# A two-helix minibinder against a WOR-3 coat protein domain

The binder covers a largely helical surface on which methionines, valines, leucines and aromatic side chains lie among several arginines. This surface belongs to the Sulfolobus virus coat protein C-terminal domain-containing protein from Bacteria division WOR-3. The binder has 66 residues, arranged as an N-terminal loop and two helices joined by a short connector.

Target sequence: MSNINPAQRIAKWNAKYDTGRIKATLDELRDRMYMNVQSVFPMLTSMEEQVRQTLDADGVSVIQYPFYLSFGREVWARIRRGMSGNSLALEVATLVAKWTARGLSPSTLENVRFQVFNVSAPVGP

Starting binder sequence: MNDNYILSREQFENSIDELEEIFEDVEYLAKKNPDVDPKEAEKLLMEIEIAKMLVARQYLISLKKQ

Modelled complex:
């Protein structure tokens, strides 16, 4: 996390872009996002579309998208903590059970696991 | 070719940290400035969430290649 809070960053940007430039500020934040993604792998808007296609093909309602993205957030947070291989696969299986209990589709959660993250099913004991 | 990009753990963590900062900036801007279109802000927040998932995917691929 940055040591500068969001209010300070936004105030700096707003001082640079006066009252008539709110859309320009959002566009600049979007540009920062794209530059970040390109700096770590220099493609792939096609994979962004793949996440949406996975959810749409399973009939996920627009209201439910944020919950599936929250599952995704929990998966990548584990990866950030250093989980990989079968220990990640076991943890993701736990997350699928958690979100299934909260009403999400287990088949759709498994599709996100496979199609988006490429995390295999856990290998027993 | 394009899927062969190798991320170090530091590159992965820095990328995620920056995406989280951008996410927070969008949330703050949308909350504090009534001229910001909330639909455009929500779209960008979702794009950032997807970007984080893709960066994490690329890092997992990198681990398999190292």
């Amino acid at each position: 996390m940055s040591n500068i809070n969001p209010a300070q960053r936004i105030a700096k940007w707003n001082a640079k872009y006066d009252t008539g430039r709110i859309k320009a500020t959002l566009d600049e934040l979007r540009d920062r996002m794209y530059m970040n993604v390109q700096s770590v792998f220099p493609m792939l808007t096609s994979m962004e579309e793949q996440v949406r296609q996975t959810l749409d093909a399973d009939g996920v309602s627009v209201i439910q998208y944020p919950f599936y993205l929250s599952f995704g957030r929990e998966v990548w947070a584990r990866i950030r903590r250093g989980m990989s291989g079968n220990s990640l696969a076991l943890e993701v299986a736990t997350l699928v059970a958690k979100w299934t209990a909260r009403g999400l589709s287990p088949s759709t959660l498994e599709n996100v696991r496979f199609q988006v993250f490429n995390v295999s099913a856990p290998v027993g004991p | 070719m394009n899927d062969n990009y190798i991320l170090s753990r530091e590159q992965f963590e820095n990328s995620i940290d920056e995406l989280e900062e951008i996410f927070e900036d969008v949330e703050y801007l949308a909350k504090k400035n009534p001229d910001v279109d909330p639909k455009e802000a929500e779209k960008l927040l979702m794009e950032i969430e997807i970007a984080k998932m893709l960066v994490a995917r690329q890092y997992l691929i990198s681990l398999k290649k190292q």

All structures and outcomes here come from computation, and none reflects a measurement of binding. Each round mutates the binder and compares the result with the parent sequence, meaning the best design up to that point. Residues belong to the binder unless labelled as the target's.

## The first helix and flanking contacts

Round 1 combines Q11E and I22V in the first helix. Q11 only grazes target V40, whereas I22 rests against target L29, R32 and M33. The pair is expected to reduce affinity sharply. The variant cannot be placed reliably on the target, so its contacts are unknown. The shorter valine may leave a hydrophobic gap, but its effect cannot be separated from that of the added charge.

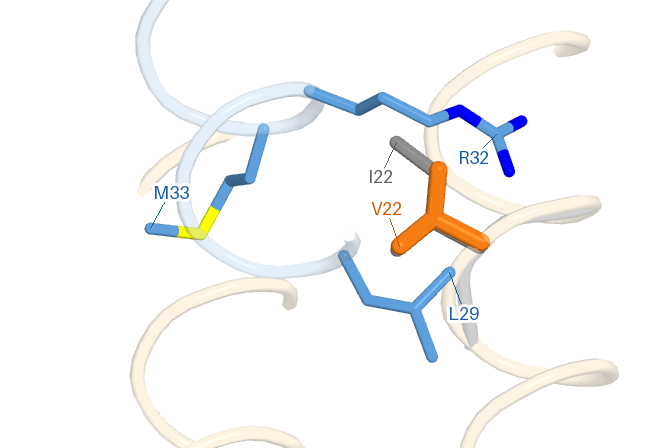
I22V is overlaid on the parent pose, with the old side chain gray, the new one orange and target L29, R32 and M33 blue. The close-ups each come from a single predicted structure, whose polar contacts are dashed; the description keeps to bonds found in a majority of the models.

Round 2 makes Y5W in the N-terminal loop and L44E in the second helix. Y5 lies against target V40 and P42, and L44 meets target L29, R30 and M33. A large reduction in affinity is expected, and no dependable binding arrangement emerges. Placing a carboxylate in a mostly nonpolar contact is a plausible cause, although the bulkier tryptophan could also interfere.

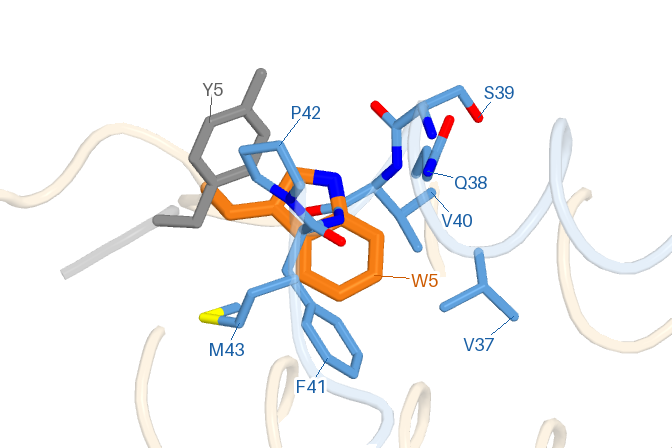
Y5W is overlaid on the parent pose beside target V37 through M43.

Round 3 tests E20V alone, replacing a first-helix glutamate that touches target W76. This mutation is expected to reduce affinity greatly, and it leaves the binder's placement uncertain. The tryptophan contact alone does not explain so large an effect. Glutamate may complement the nearby target arginines, and the branched valine is also less suited to a helix.

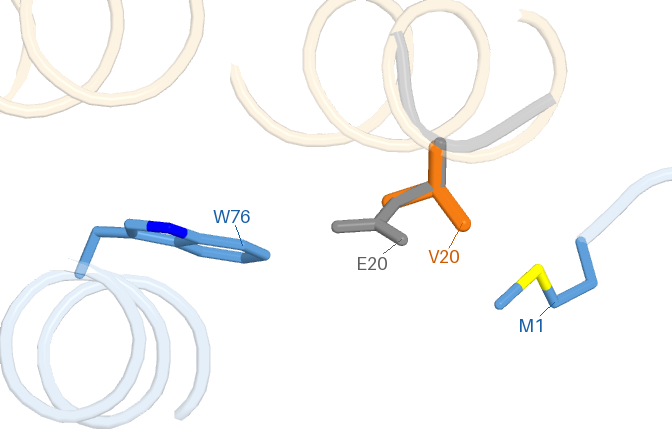
E20V is overlaid on the parent pose with target M1 and W76.

## The target surface around V40 and W76

Round 4 pairs L7I in the loop with I16M in the first helix. L7 contacts target V40, and I16 contacts target W76 and R80. Together they are expected to enhance affinity, and both enter the parent sequence. I7 still meets target V40, while M16 keeps only target W76. Elsewhere, E13 gains a salt bridge to target R80, N2 reaches target F41, and L29 loses target I10. Flexible methionine may fit the tryptophan better and free the arginine to pair with E13, but neither mutation is tested alone.

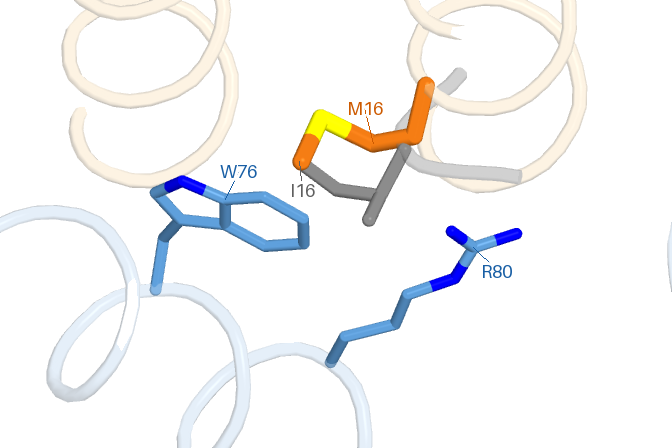
I16M is shown with target W76 and R80.

Round 5 introduces L19E in the first helix and Q58F in the second. L19 sits against target M33 and N36, and Q58 against target F41. Affinity is expected to fall steeply, with no trustworthy model of the complex. The cost of burying a charge beside target M33 offers one explanation, though the larger ring at position 58 may contribute.

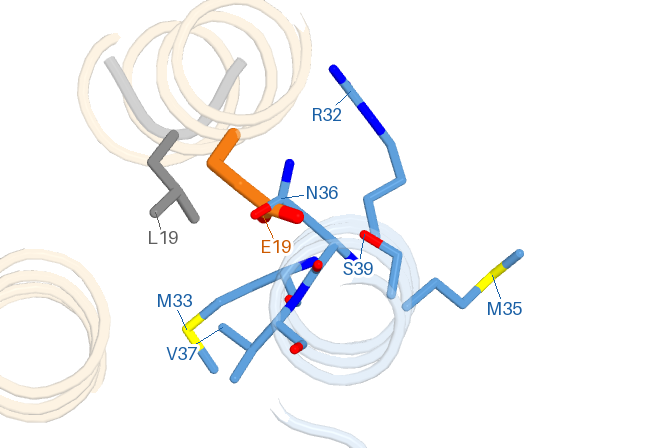
L19E is overlaid on the parent pose near target R32, M33, N36 and V37.

Round 6 combines N2S and F12Y. In the loop, N2 touches target F41 and M43, while F12 in the first helix leans on target I79 and R80. The combination is expected to reduce affinity substantially, and the new contacts cannot be assigned. The tyrosine hydroxyl may be hard to accommodate, or serine may be too short to preserve the loop contacts.

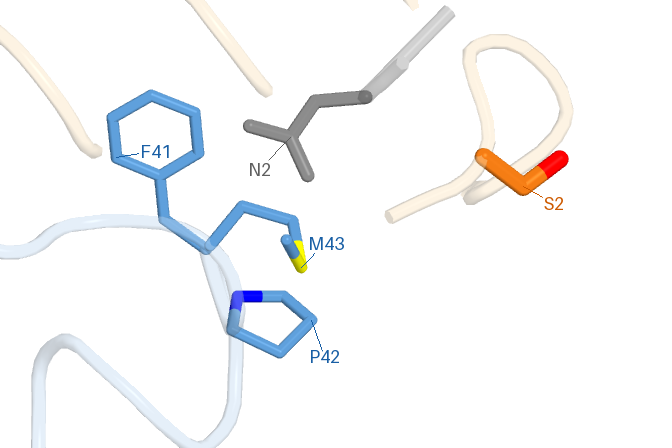
N2S is overlaid on the parent pose beside target F41, P42 and M43.

Round 7 makes E13I in the first helix and K52M in the second. E13 forms a salt bridge with target R80, and K52 lies on target W76, close to the positive charge of target R73. Enhanced affinity is expected, so both mutations are carried forward. I13 stays against target R80 and M52 against target W76. I50 gains target M47, while N2 loses target F41, and the salt bridges from E20 to target R73 and from E40 to target R30 disappear. Methionine plausibly preserves the ring contact while relieving charge repulsion, although the gain belongs to the pair.

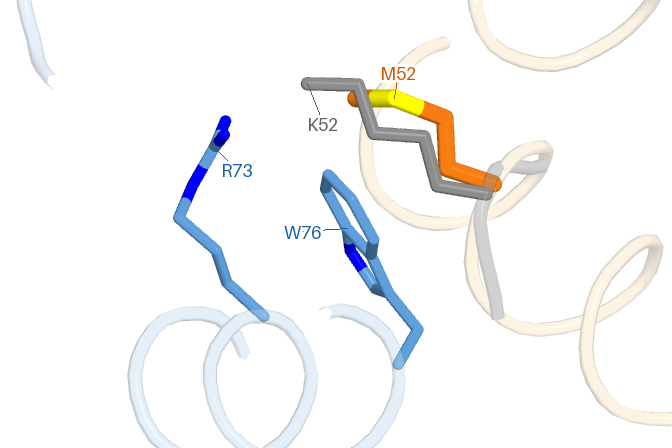
K52M is shown with target R73 and W76.

## Polar contacts at target N36 and R30

Round 8 pairs S15H in the first helix with E47Q in the second. S15 hydrogen-bonds to target N36. E47 forms a salt bridge with target R30 and touches target M33 and the similarly charged E48. Expected affinity is essentially unchanged, and the parent sequence stays. H15 bonds to target N36 and reaches target V40, while Q47 trades the salt bridge for a hydrogen bond to target E48. Losing both an attraction and a repulsion may leave little net effect.

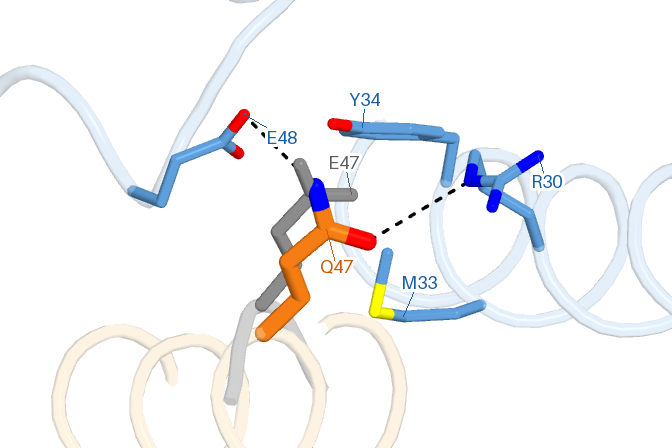
E47Q is shown among target R30, M33, Y34 and E48.

Round 9 isolates S15H, again replacing the serine bonded to target N36. No appreciable change in affinity is expected, and the mutation is not kept. Histidine engages target N36 more extensively and touches target V40, but V55 loses its own contact with that valine. The larger side chain may simply redistribute contacts.

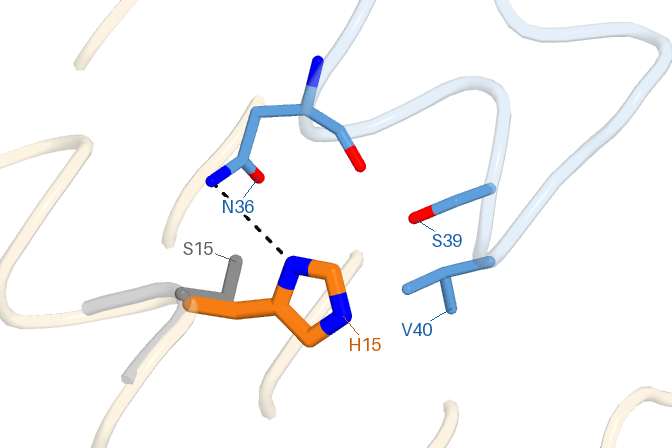
S15H is shown with target N36, S39 and V40.

Round 10 isolates E47Q, removing the charge between target R30 and E48. Predicted affinity remains level with that of the parent sequence, which is retained. This time Q47 hydrogen-bonds to target R30 and stays against target M33. A neutral side chain of the same length appears able to stand in for glutamate.

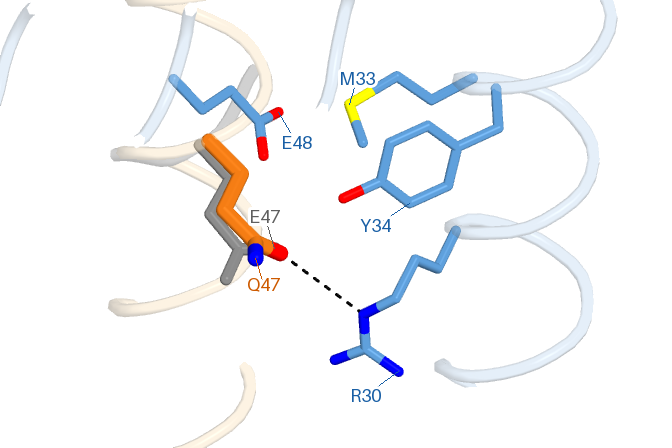
E47Q is drawn beside target R30, M33, Y34 and E48.

Round 11 combines E40L and E47N in the second helix. E40 makes only glancing contact with target L26 and R30, while E47 holds its salt bridge to target R30. These mutations are expected to reduce affinity severely, and no reliable pose results. Because glutamine is tolerated at position 47, charge loss there is unlikely to be the whole cause. Asparagine's shorter reach and weaker helix preference, or the leucine at position 40, may be responsible.

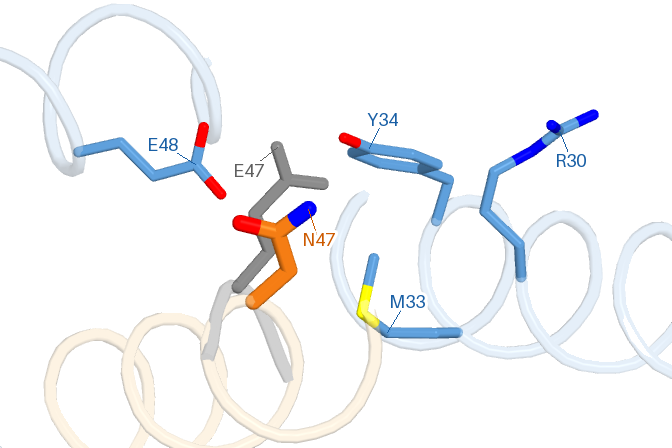
E47N is shown with target R30, M33, Y34 and E48.

## The hydrophobic faces of the helices

Round 12 makes F12L and I48V, one in each helix. F12 covers target I79 and R80, and I48 meets target M33. The expected result is much lower affinity, with the binder's position unresolved. Both replacements are nonpolar but smaller, suggesting that side-chain volume or shape matters at one or both sites.

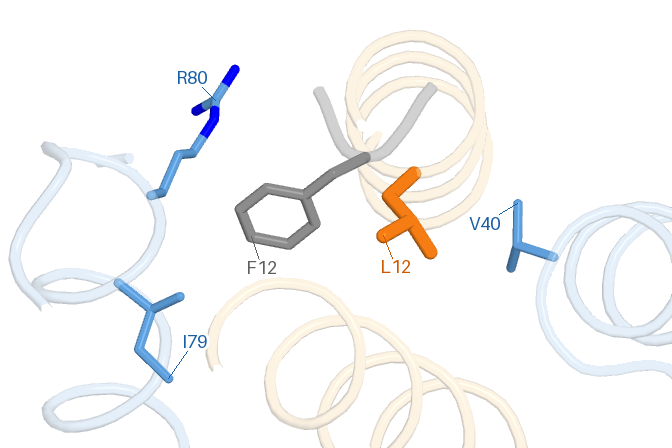
F12L is overlaid on the parent pose with target V40, I79 and R80.

Round 13 tests I50M in the second helix, where isoleucine contacts target M47, E48 and V51. The mutation is expected to enhance affinity and joins the parent sequence. M50 keeps target E48 and V51, gives up target M47, and extends to target Y65 and L69. L54 also gains target V51, and Y5 gains target V40 and a hydrogen bond to the backbone of target S39. The longer, unbranched methionine probably spans this hydrophobic patch more fully.

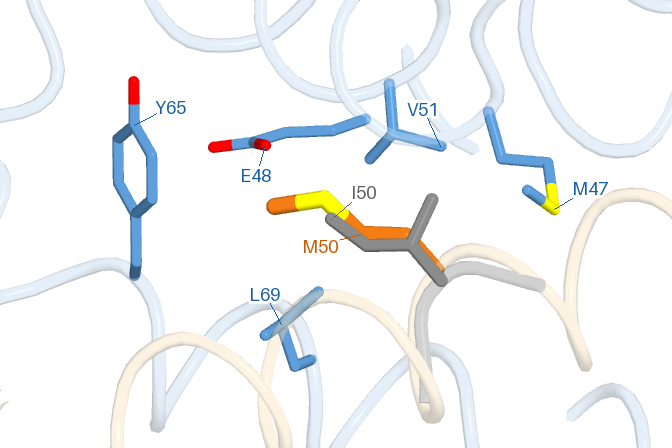
I50M is shown among target M47, E48, V51, Y65 and L69.

## The N-terminal loop and the polar side of the first helix

Round 14 applies S15H to the updated parent sequence, in which S15 bonds to target N36 and touches target V40. Affinity is expected to hold steady, and serine is retained. H15 adds backbone hydrogen bonding with target N36, but the bond from Y5 to target S39 and a salt bridge from E20 to target R80 are lost. Local gains may be offset elsewhere.

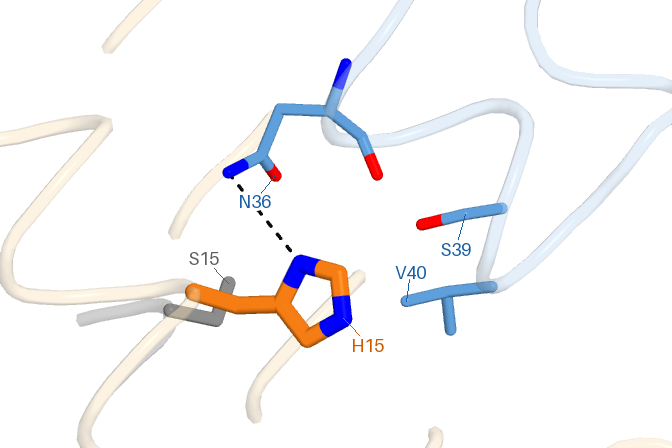
S15H is drawn beside target N36, S39 and V40.

Round 15 makes Y5K in the loop. Y5 bonds to the backbone of target S39 and lies along target V40, F41 and P42. Little difference in affinity is expected, so tyrosine stays. K5 preserves these interactions except the one with target F41, suggesting that lysine's long aliphatic stem can replace much of the ring.

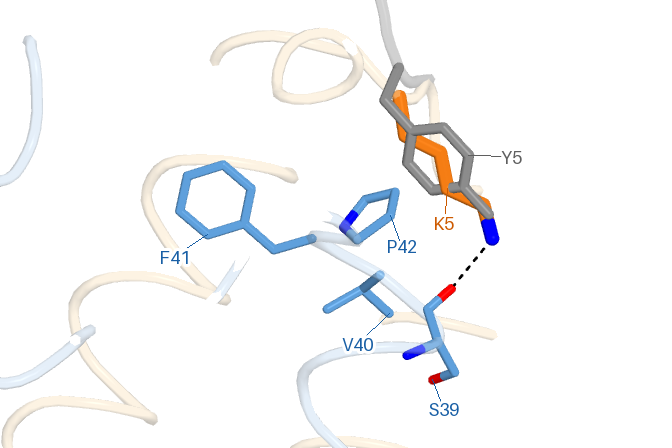
Y5K is shown with target S39, V40, F41 and P42.

Round 16 combines N4S with S15H. N4 in the loop has no persistent target partner, and S15 meets target N36 and V40. The pair is expected neither to enhance nor to reduce affinity noticeably and is not adopted. S4 merely brushes target V40, while H15 again engages target N36 and V40. The Y5 and E20 bonds lost in round 14 are lost here too, consistent with a similar trade.

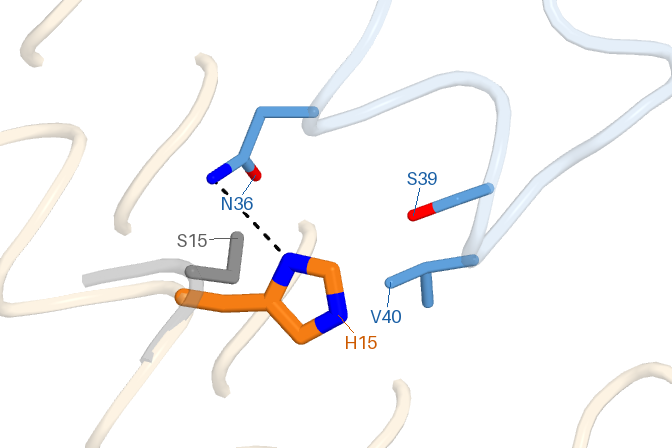
S15H appears next to target N36, S39 and V40.

Round 17 reverses a first-helix charge with D25K. D25 forms salt bridges with target K16 and R32 and touches target L29. Predicted affinity is about the same, and the parent sequence is kept. K25 retains target L29 but loses the salt bridges and sits near the positive target R32. The contacts do not explain this tolerance, though solvent may screen the charges.

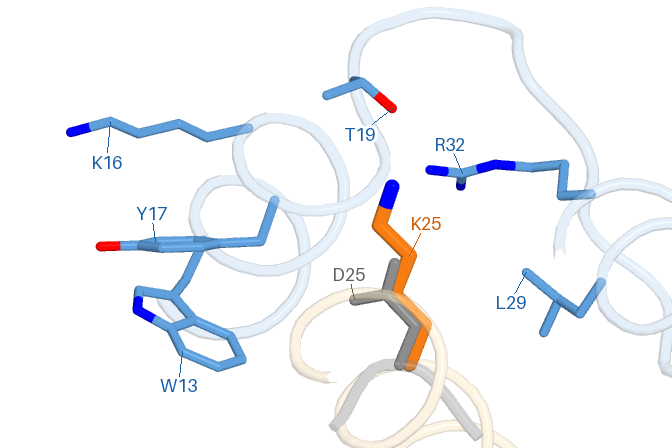
D25K is shown with target W13, K16, Y17, L29 and R32.

Round 18 tests N4S alone, at a loop position without a stable target contact. Affinity is expected to stay much as it is, and asparagine remains. Serine likewise finds no lasting partner, which probably accounts for the result.

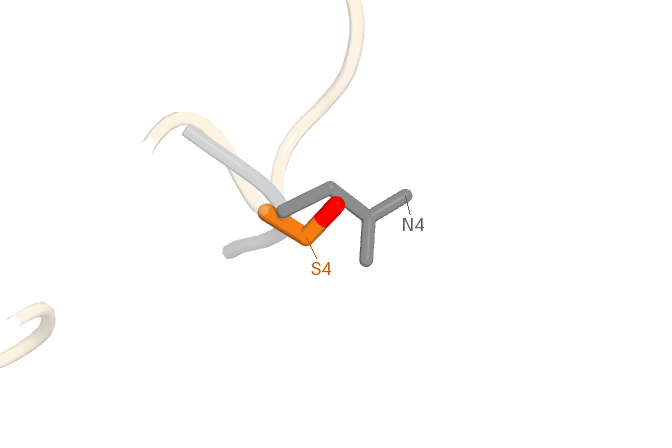
N4S is shown with no target residue close enough to be drawn.

## The interface as a whole

The best design is the parent sequence established in round 13, carrying L7I, E13I, I16M, I50M and K52M. Its interface is confidently modelled, and the mutations together are expected to enhance affinity greatly over the starting design.

Final binder sequence: MNDNYIISREQFINSMDELEEIFEDVEYLAKKNPDVDPKEAEKLLMEIEMAMMLVARQYLISLKKQ

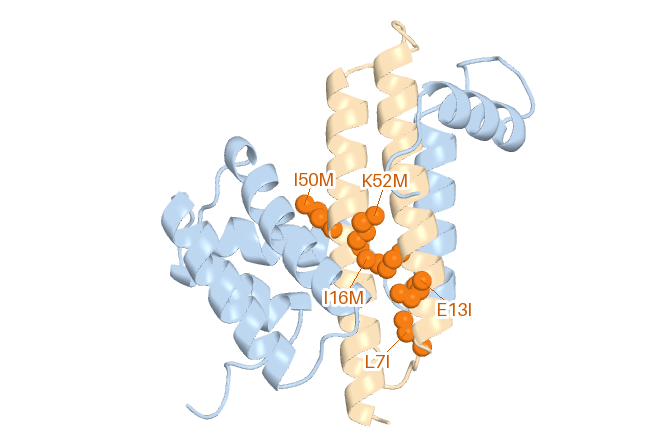
The whole final complex is shown with the target pale blue, the binder pale orange and the side chains that differ from the start as orange spheres.

The predictions favor long, flexible nonpolar side chains on the target's hydrophobic patches. The clearest case is M50, which reaches target V51, Y65 and L69. M16 and M52 against target W76 fit the same pattern, though they share credit with I7 and I13, respectively. The favored design also keeps L19, I22, L44 and I48 around target M33, and F12 against target I79 and R80. Shrinking or charging this group is best avoided, with the caution that the evidence comes entirely from paired mutations.

Among polar positions, the predictions favor glutamate over valine at 20 and accept glutamate or glutamine at 47, but disfavor E47N together with E40L. Positions 4, 5, 15 and 25 tolerate the replacements tried without benefiting from them. Overall, the modelled target favors a binder that fills its nonpolar surface closely, keeps E20, and avoids placing new charges in the hydrophobic contacts around target M33.